User: The target is a YqcC-like domain-containing protein from Pseudoalteromonas, with this sequence: MDHPVWQLLDELEHTLREAELWQAKPVPAQALLSVQPFCCDTLRFEQWLQFVFIVKMRALIQSGAALPANMAIAPMAEVSFAQHPDYQALHSVLQRLDSVVSESAPC

The starting nanobody is: EVQLLESGGGEVQPGGSLRLSCAASGFTFSSSWMSWYRQAPGKQREWVSTISHEGGTAYAESVKGRFTISRDNAKNTLYLQMSSLRAEDTAVYYCAKHNMLGLDSDDPDLFKVYWGQGTLVTVKP

A model of the two together, with the target as the first chain:
């Protein structure tokens, strides 16, 4: 996929895998079905990235739908990954995602 | 609907202190990630601090050791204690609520950050 956001999502997946934060075992389906404005009480931040954020963003790109505006997920990496040896790589890719997506979908 | 109302801004001398408050309603505050941002005149809005629903905190390098974010879940209120204030801290300060919705949500605001109206902090030169 040649979409700039798709390439950043691939980089995020790669970075999560290199950081040993990508899990092979699926989360329980009920953990994904929070209809309230939070999954943070059912998922850790890295699980939310893997099973919700990347999945949703890829689906939006594939359908040609508009991407969410006003996204700011990089600060959550400051809290969640501060002590992780790969936090710079994790924060950097999320910060770039926030920047690109928050300016509306690319052409 | 999400409502965020900041207060506690004002004028202060360099080296002074202020405490900002953000009254929150319209969502489950105790399970939300909350942040402070600021925007100086003519500049982009910049991140200041974040607090998780579990109380984990992080700060921008420019404010570490001087600002403290906290929350009172019984009062649905977010706080920013600012000390050792400097002229470069002059800005409108915004309370922010982060969305982290589930996979099955049809809400178009899946990852939206909700902003308050802001409160002005002026540190006199």

How does it sit on the target?

Expert: Mostly through CDR3. Binder M100, L103 and F111 cover a largely hydrophobic surface that includes target L32, W48, F53 and M76, while binder H98 hydrogen-bonds to the backbone of target A72. Binder W33, W47, T50 and A58 gather around the target helix spanning P75 to V79. All structures and outcomes here are computed rather than measured, so real binding may differ.

User: What does L101→R + D104→L do in CDR3?

Expert: The modelled interface deteriorates. Arginine keeps the backbone hydrogen bond to target W48 but gives up leucine's contact with target P37, while position 104 still rests against target L33. This design cannot separate the swaps' effects.

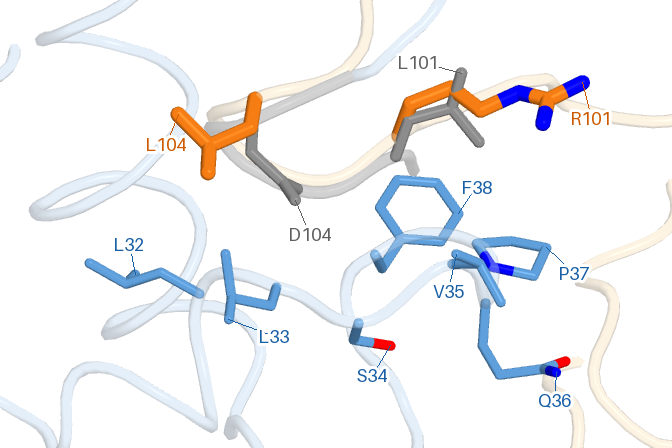
L101→R + D104→L beside target L32 to F38, with old side chains gray, new ones orange and target residues blue. Here and below, any dashes link polar atoms that lie close in one sampled model; the description keeps to bonds found in a majority of the models.

User: And L103→Y + S105→G?

Expert: The pair is predicted to weaken binding. Binder L103 nestles among target L32, V52, V55 and K56, whereas tyrosine only grazes V52 and K56, perhaps because its ring is too large. Both swapped positions lose their backbone hydrogen bonds to the target.

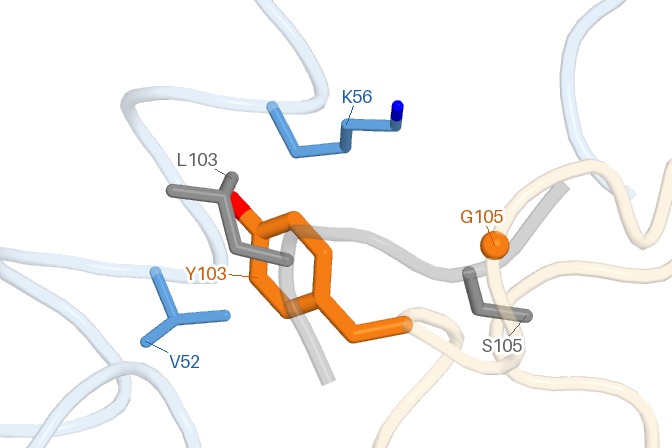
L103→Y + S105→G near target V52 and K56, with the old binder laid onto the new pose.

User: What about T28→I in CDR1?

Expert: Predicted binding is about the same. Threonine brushes target F38 and isoleucine brushes target P37, so the greasier side chain finds little to hold. The starting design remains the incumbent.

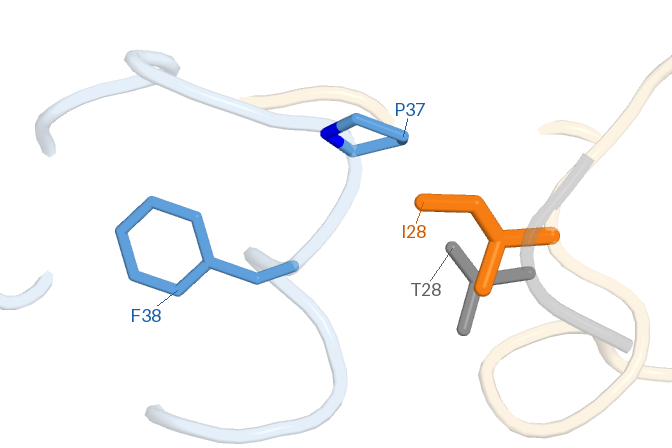
T28→I near target P37 and F38.

User: What happens with L101→G?

Expert: The modelled interface improves, and this design becomes the incumbent. Glycine loses the contact with target P37 but keeps the backbone bond to target W48. Contacts don't explain the gain; having no side chain may let the loop settle more comfortably.

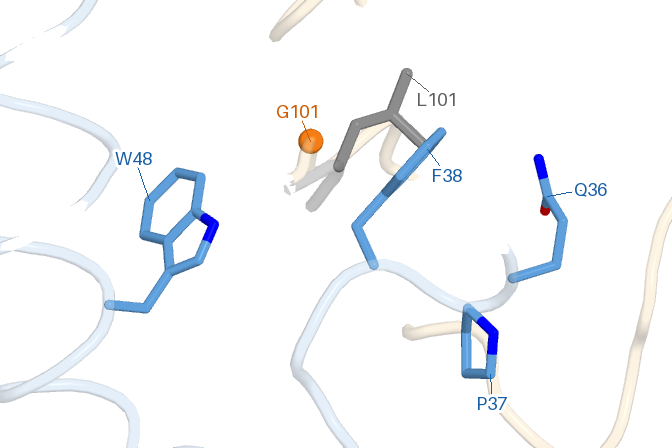
L101→G near target Q36, P37, F38 and W48.

User: And next door, G102→Y?

Expert: The modelled interface holds level, so glycine stays. Tyrosine turns glancing contacts with target L33, S34 and C39 into real packing, but binder G101 loses its bond to target W48, possibly cancelling the benefit.

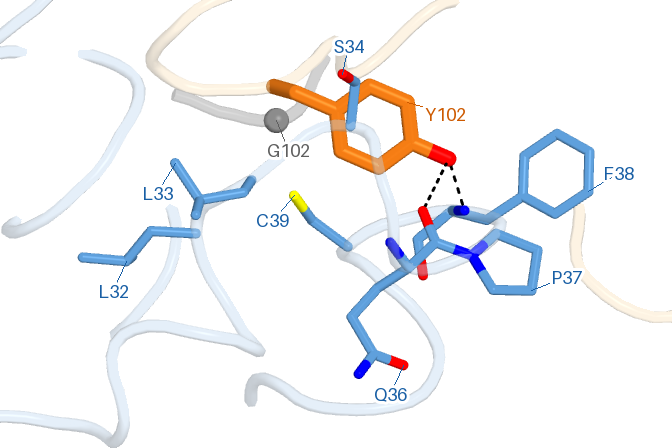
G102→Y near target L33, S34 and C39.

User: How does S52→D fare in CDR2?

Expert: It gives a poorer predicted binder. Serine hardly reaches target V79, while aspartate presses against it. Holding a charge against a hydrophobic side chain probably costs more than the contact returns.

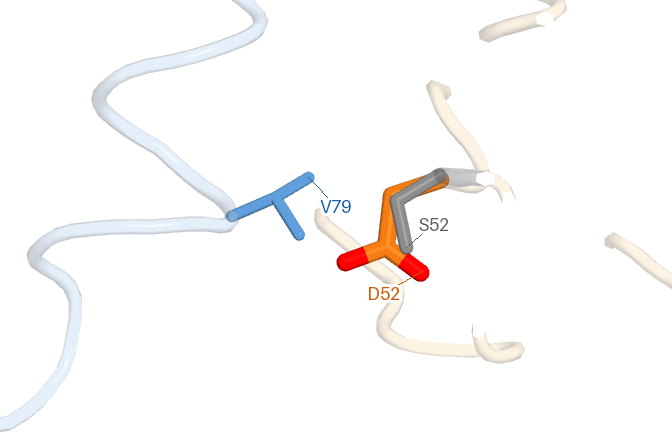
S52→D beside target V79.

User: What about K112→S in CDR3?

Expert: This is predicted to strengthen binding and is carried forward. Lysine leans on target P68; the small, polar serine instead meets target N70 and hydrogen-bonds to its backbone. Binder V113 lets go of target N70 and A72, while binder D104 gains a bond to the backbone of target S34, so the benefit may be spread along the loop.

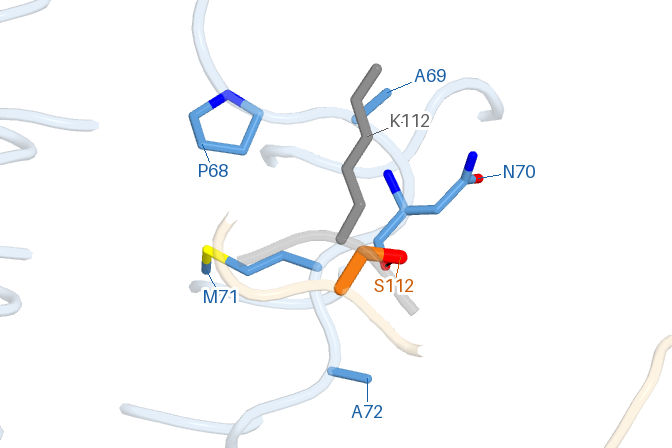
K112→S beside target P68 to A72.

User: And H98→T?

Expert: The modelled interface deteriorates sharply. Histidine bonds to the backbone of target A72 and lies against P75 and M76, whereas threonine, probably too short, retains only M76. Binder L103 and F111 also lose backbone bonds to target K56 and A72, respectively.

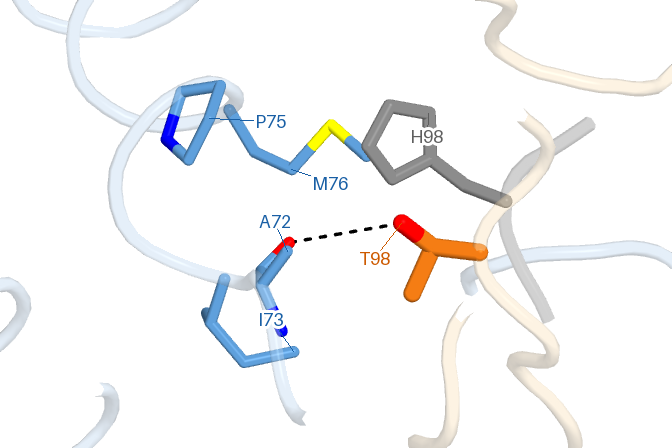
H98→T near target A72, I73, P75 and M76.

User: What comes of S31→E + S112→G?

Expert: A better predicted binder, and the new incumbent. In CDR1, position 31 trades a hydrogen bond to target D41 for packing against target T42, while binder H53 and M100 pick up contacts with D41. Glycine gives up serine's bond to target N70 and only skims that loop. Neither swap can take the credit alone.

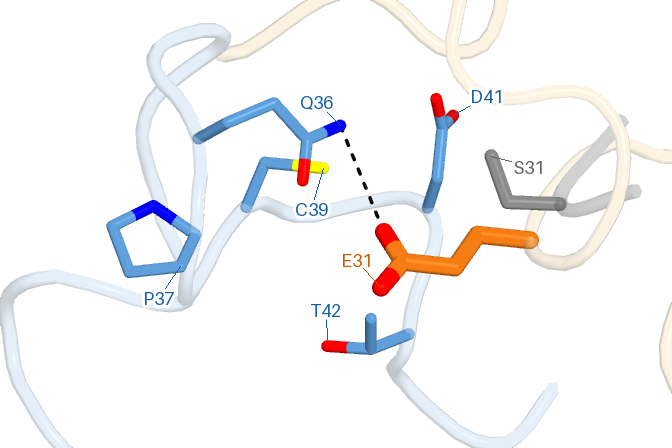
S31→E near target Q36, D41 and T42.

User: How about E31→F + L110→P?

Expert: Together they are predicted to weaken binding. Phenylalanine meets target P37 instead of T42, and the contacts of binder H53 and M100 with target D41 disappear. Proline keeps leucine's contact with target P68 but not K56. Either swap could be responsible.

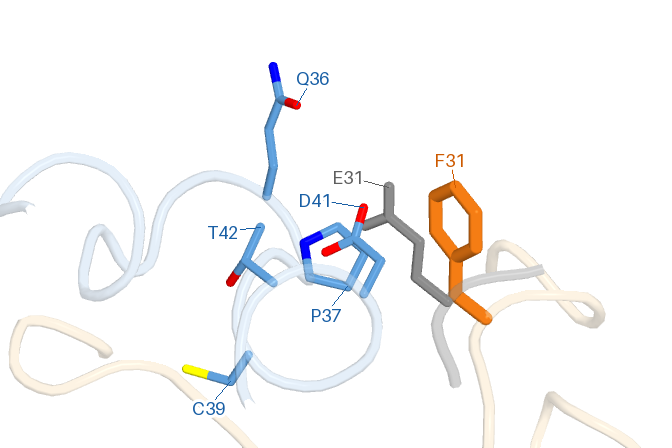
E31→F near target P37, D41 and T42.

User: What does D104→L do by itself?

Expert: The modelled interface deteriorates. In the incumbent, aspartate hydrogen-bonds to both the backbone and side chain of target S34. Leucine preserves the contact with target L33, but its hydrocarbon side chain cannot make those bonds, which likely explains the decline.

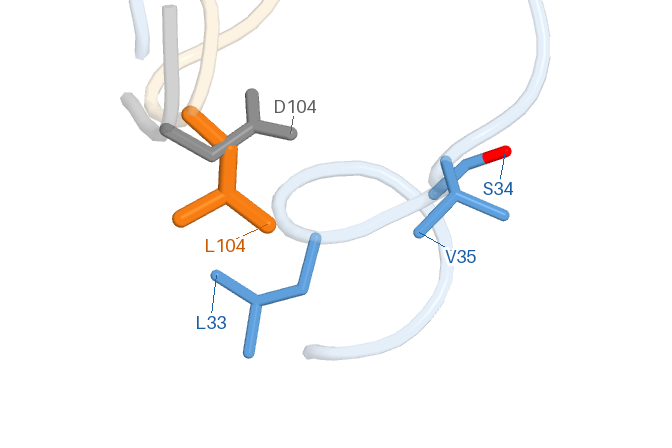
D104→L beside target L33, S34 and V35.

User: And restoring lysine with G112→K?

Expert: That design is a poorer predicted binder. Like glycine, lysine only skims the target loop around N70, and binder E31, W33 and H53 lose their respective contacts with target T42, F45 and D41. Although other contacts form, the long side chain may seat the nanobody less favorably.

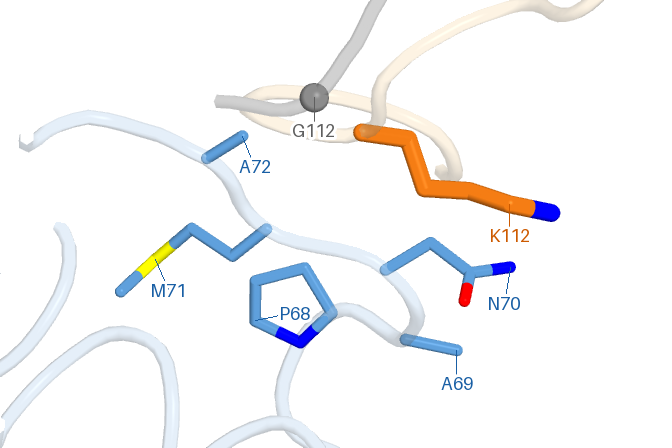
G112→K beside target P68 to A72.

User: What about H53→D in CDR2?

Expert: Predicted binding is essentially unchanged, and the incumbent stays. Histidine bonds to the backbone of target D41, while aspartate makes no lasting contact. That bond appears dispensable, or is offset by binder F111 newly touching target I73.

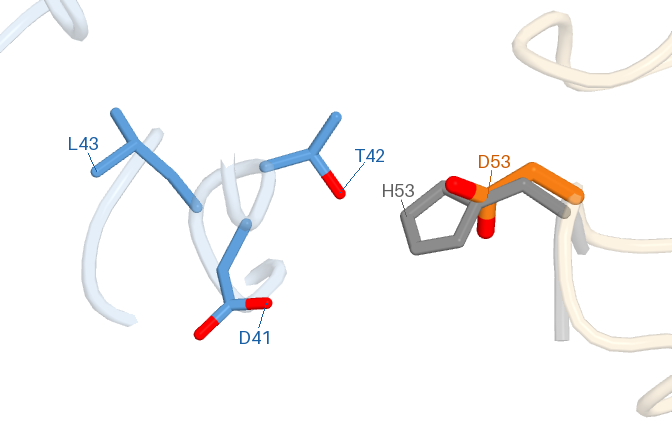
H53→D near target D41, T42 and L43.

User: How does D104→V fare?

Expert: It is predicted to weaken binding. Valine touches target V35 as well as L33 but forfeits the hydrogen bonds to S34. As with leucine, hydrophobic contact seems a poor substitute for them.

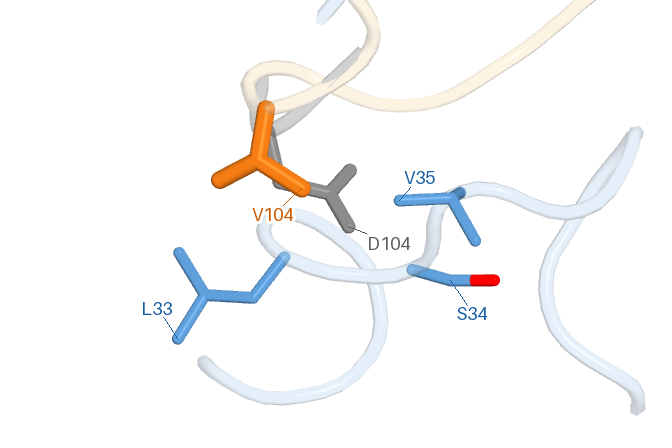
D104→V beside target L33, S34 and V35.

User: And E31→R + G101→L?

Expert: The result is a poorer predicted binder. Arginine leaves target T42 for P37, C40 and a salt bridge with D41. Leucine reaches target F38 and makes a backbone bond to W48, where glycine has only faint contacts. However, binder W33 loses target F45, and binder H53 and M100 lose D41. Leucine may contribute to the decline, given the earlier preference for glycine, but arginine's share is unknown.

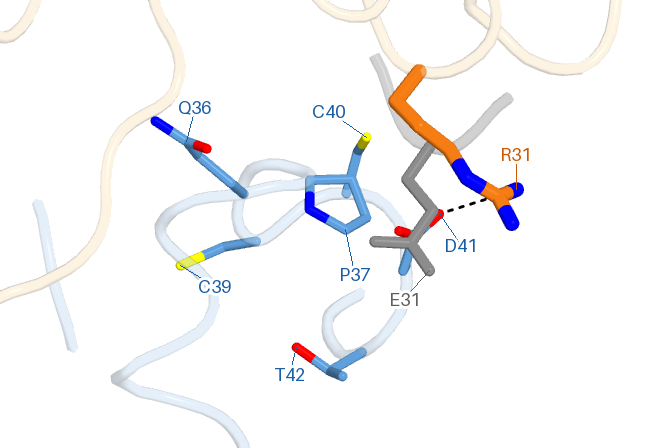
E31→R near target P37, C40, D41 and T42.

User: What does G101→H do?

Expert: It is predicted to weaken binding greatly. Glycine sits lightly by target L33, S34 and C40. Histidine regains the backbone bond to target W48, but its ring finds no steady partner, and binder E31, W33 and H53 lose contacts. Bulk here probably disturbs the fit, though contacts alone don't explain so large a drop.

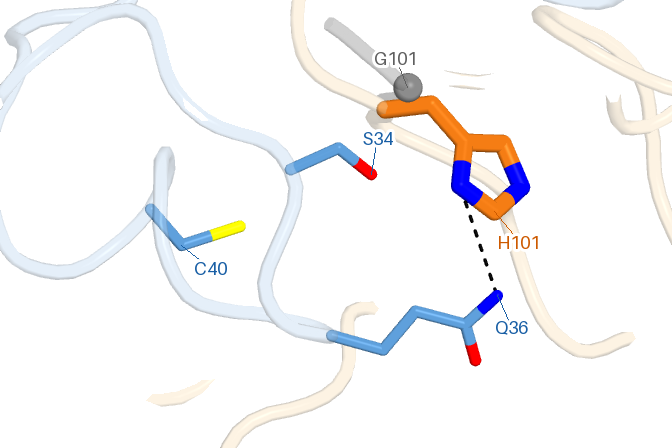
G101→H near target S34, Q36 and C40.

User: And L110→V?

Expert: The modelled interface deteriorates. Leucine spans target K56 and P68, while valine, like proline earlier, touches only P68. Leucine's extra reach seems to matter.

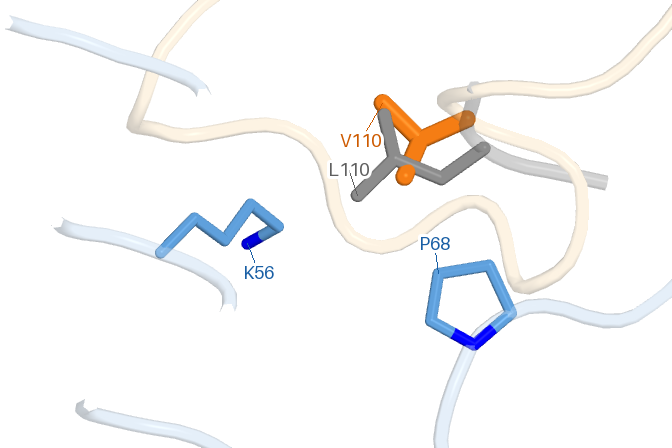
L110→V near target K56 and P68.

User: Which design comes out best overall?

Expert: The one carrying S31→E + L101→G + K112→G. It is a far better predicted binder than the start, and its interface is modelled with confidence. Its sequence is: EVQLLESGGGEVQPGGSLRLSCAASGFTFSESWMSWYRQAPGKQREWVSTISHEGGTAYAESVKGRFTISRDNAKNTLYLQMSSLRAEDTAVYYCAKHNMGGLDSDDPDLFGVYWGQGTLVTVKP

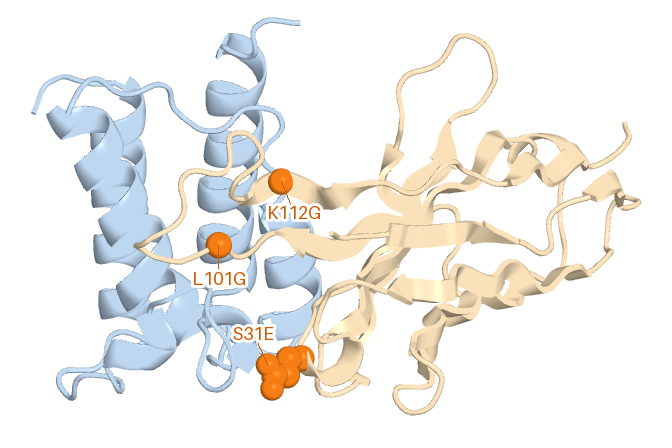
The whole final complex, with the target pale blue, the binder pale orange and side chains that differ from the start as orange spheres.

User: So what does this target want from a binder?

Expert: The predictions favor a hydrophobic core supported by well-placed hydrogen bonds. Binder L103 fits against target L32, V52, V55 and K56, binder L110 bridges target K56 and P68, and binder F111 lies among target W48, F53, M57 and M71. Binder W33 and M100 cover target M76, and framework W47 meets target P75 and E78, though these residues and F111 are untested by swaps.

For polar contacts, the predictions favor histidine at binder position 98, reaching the backbone of target A72, and aspartate at 104, bonding to target S34. They prefer glycine at 101 and a small residue at 112. Glutamate at 31 is supported only in company with glycine at 112, while 28 and 53 tolerate the swaps tried.

They disfavor bulk at 101, lysine at 112, threonine at 98, hydrophobic replacements at 104, a shorter side chain at 110, aspartate at 52, and tyrosine at 103 paired with glycine at 105. Against this target, trimming a side chain in the right place can help predicted binding more than adding a contact.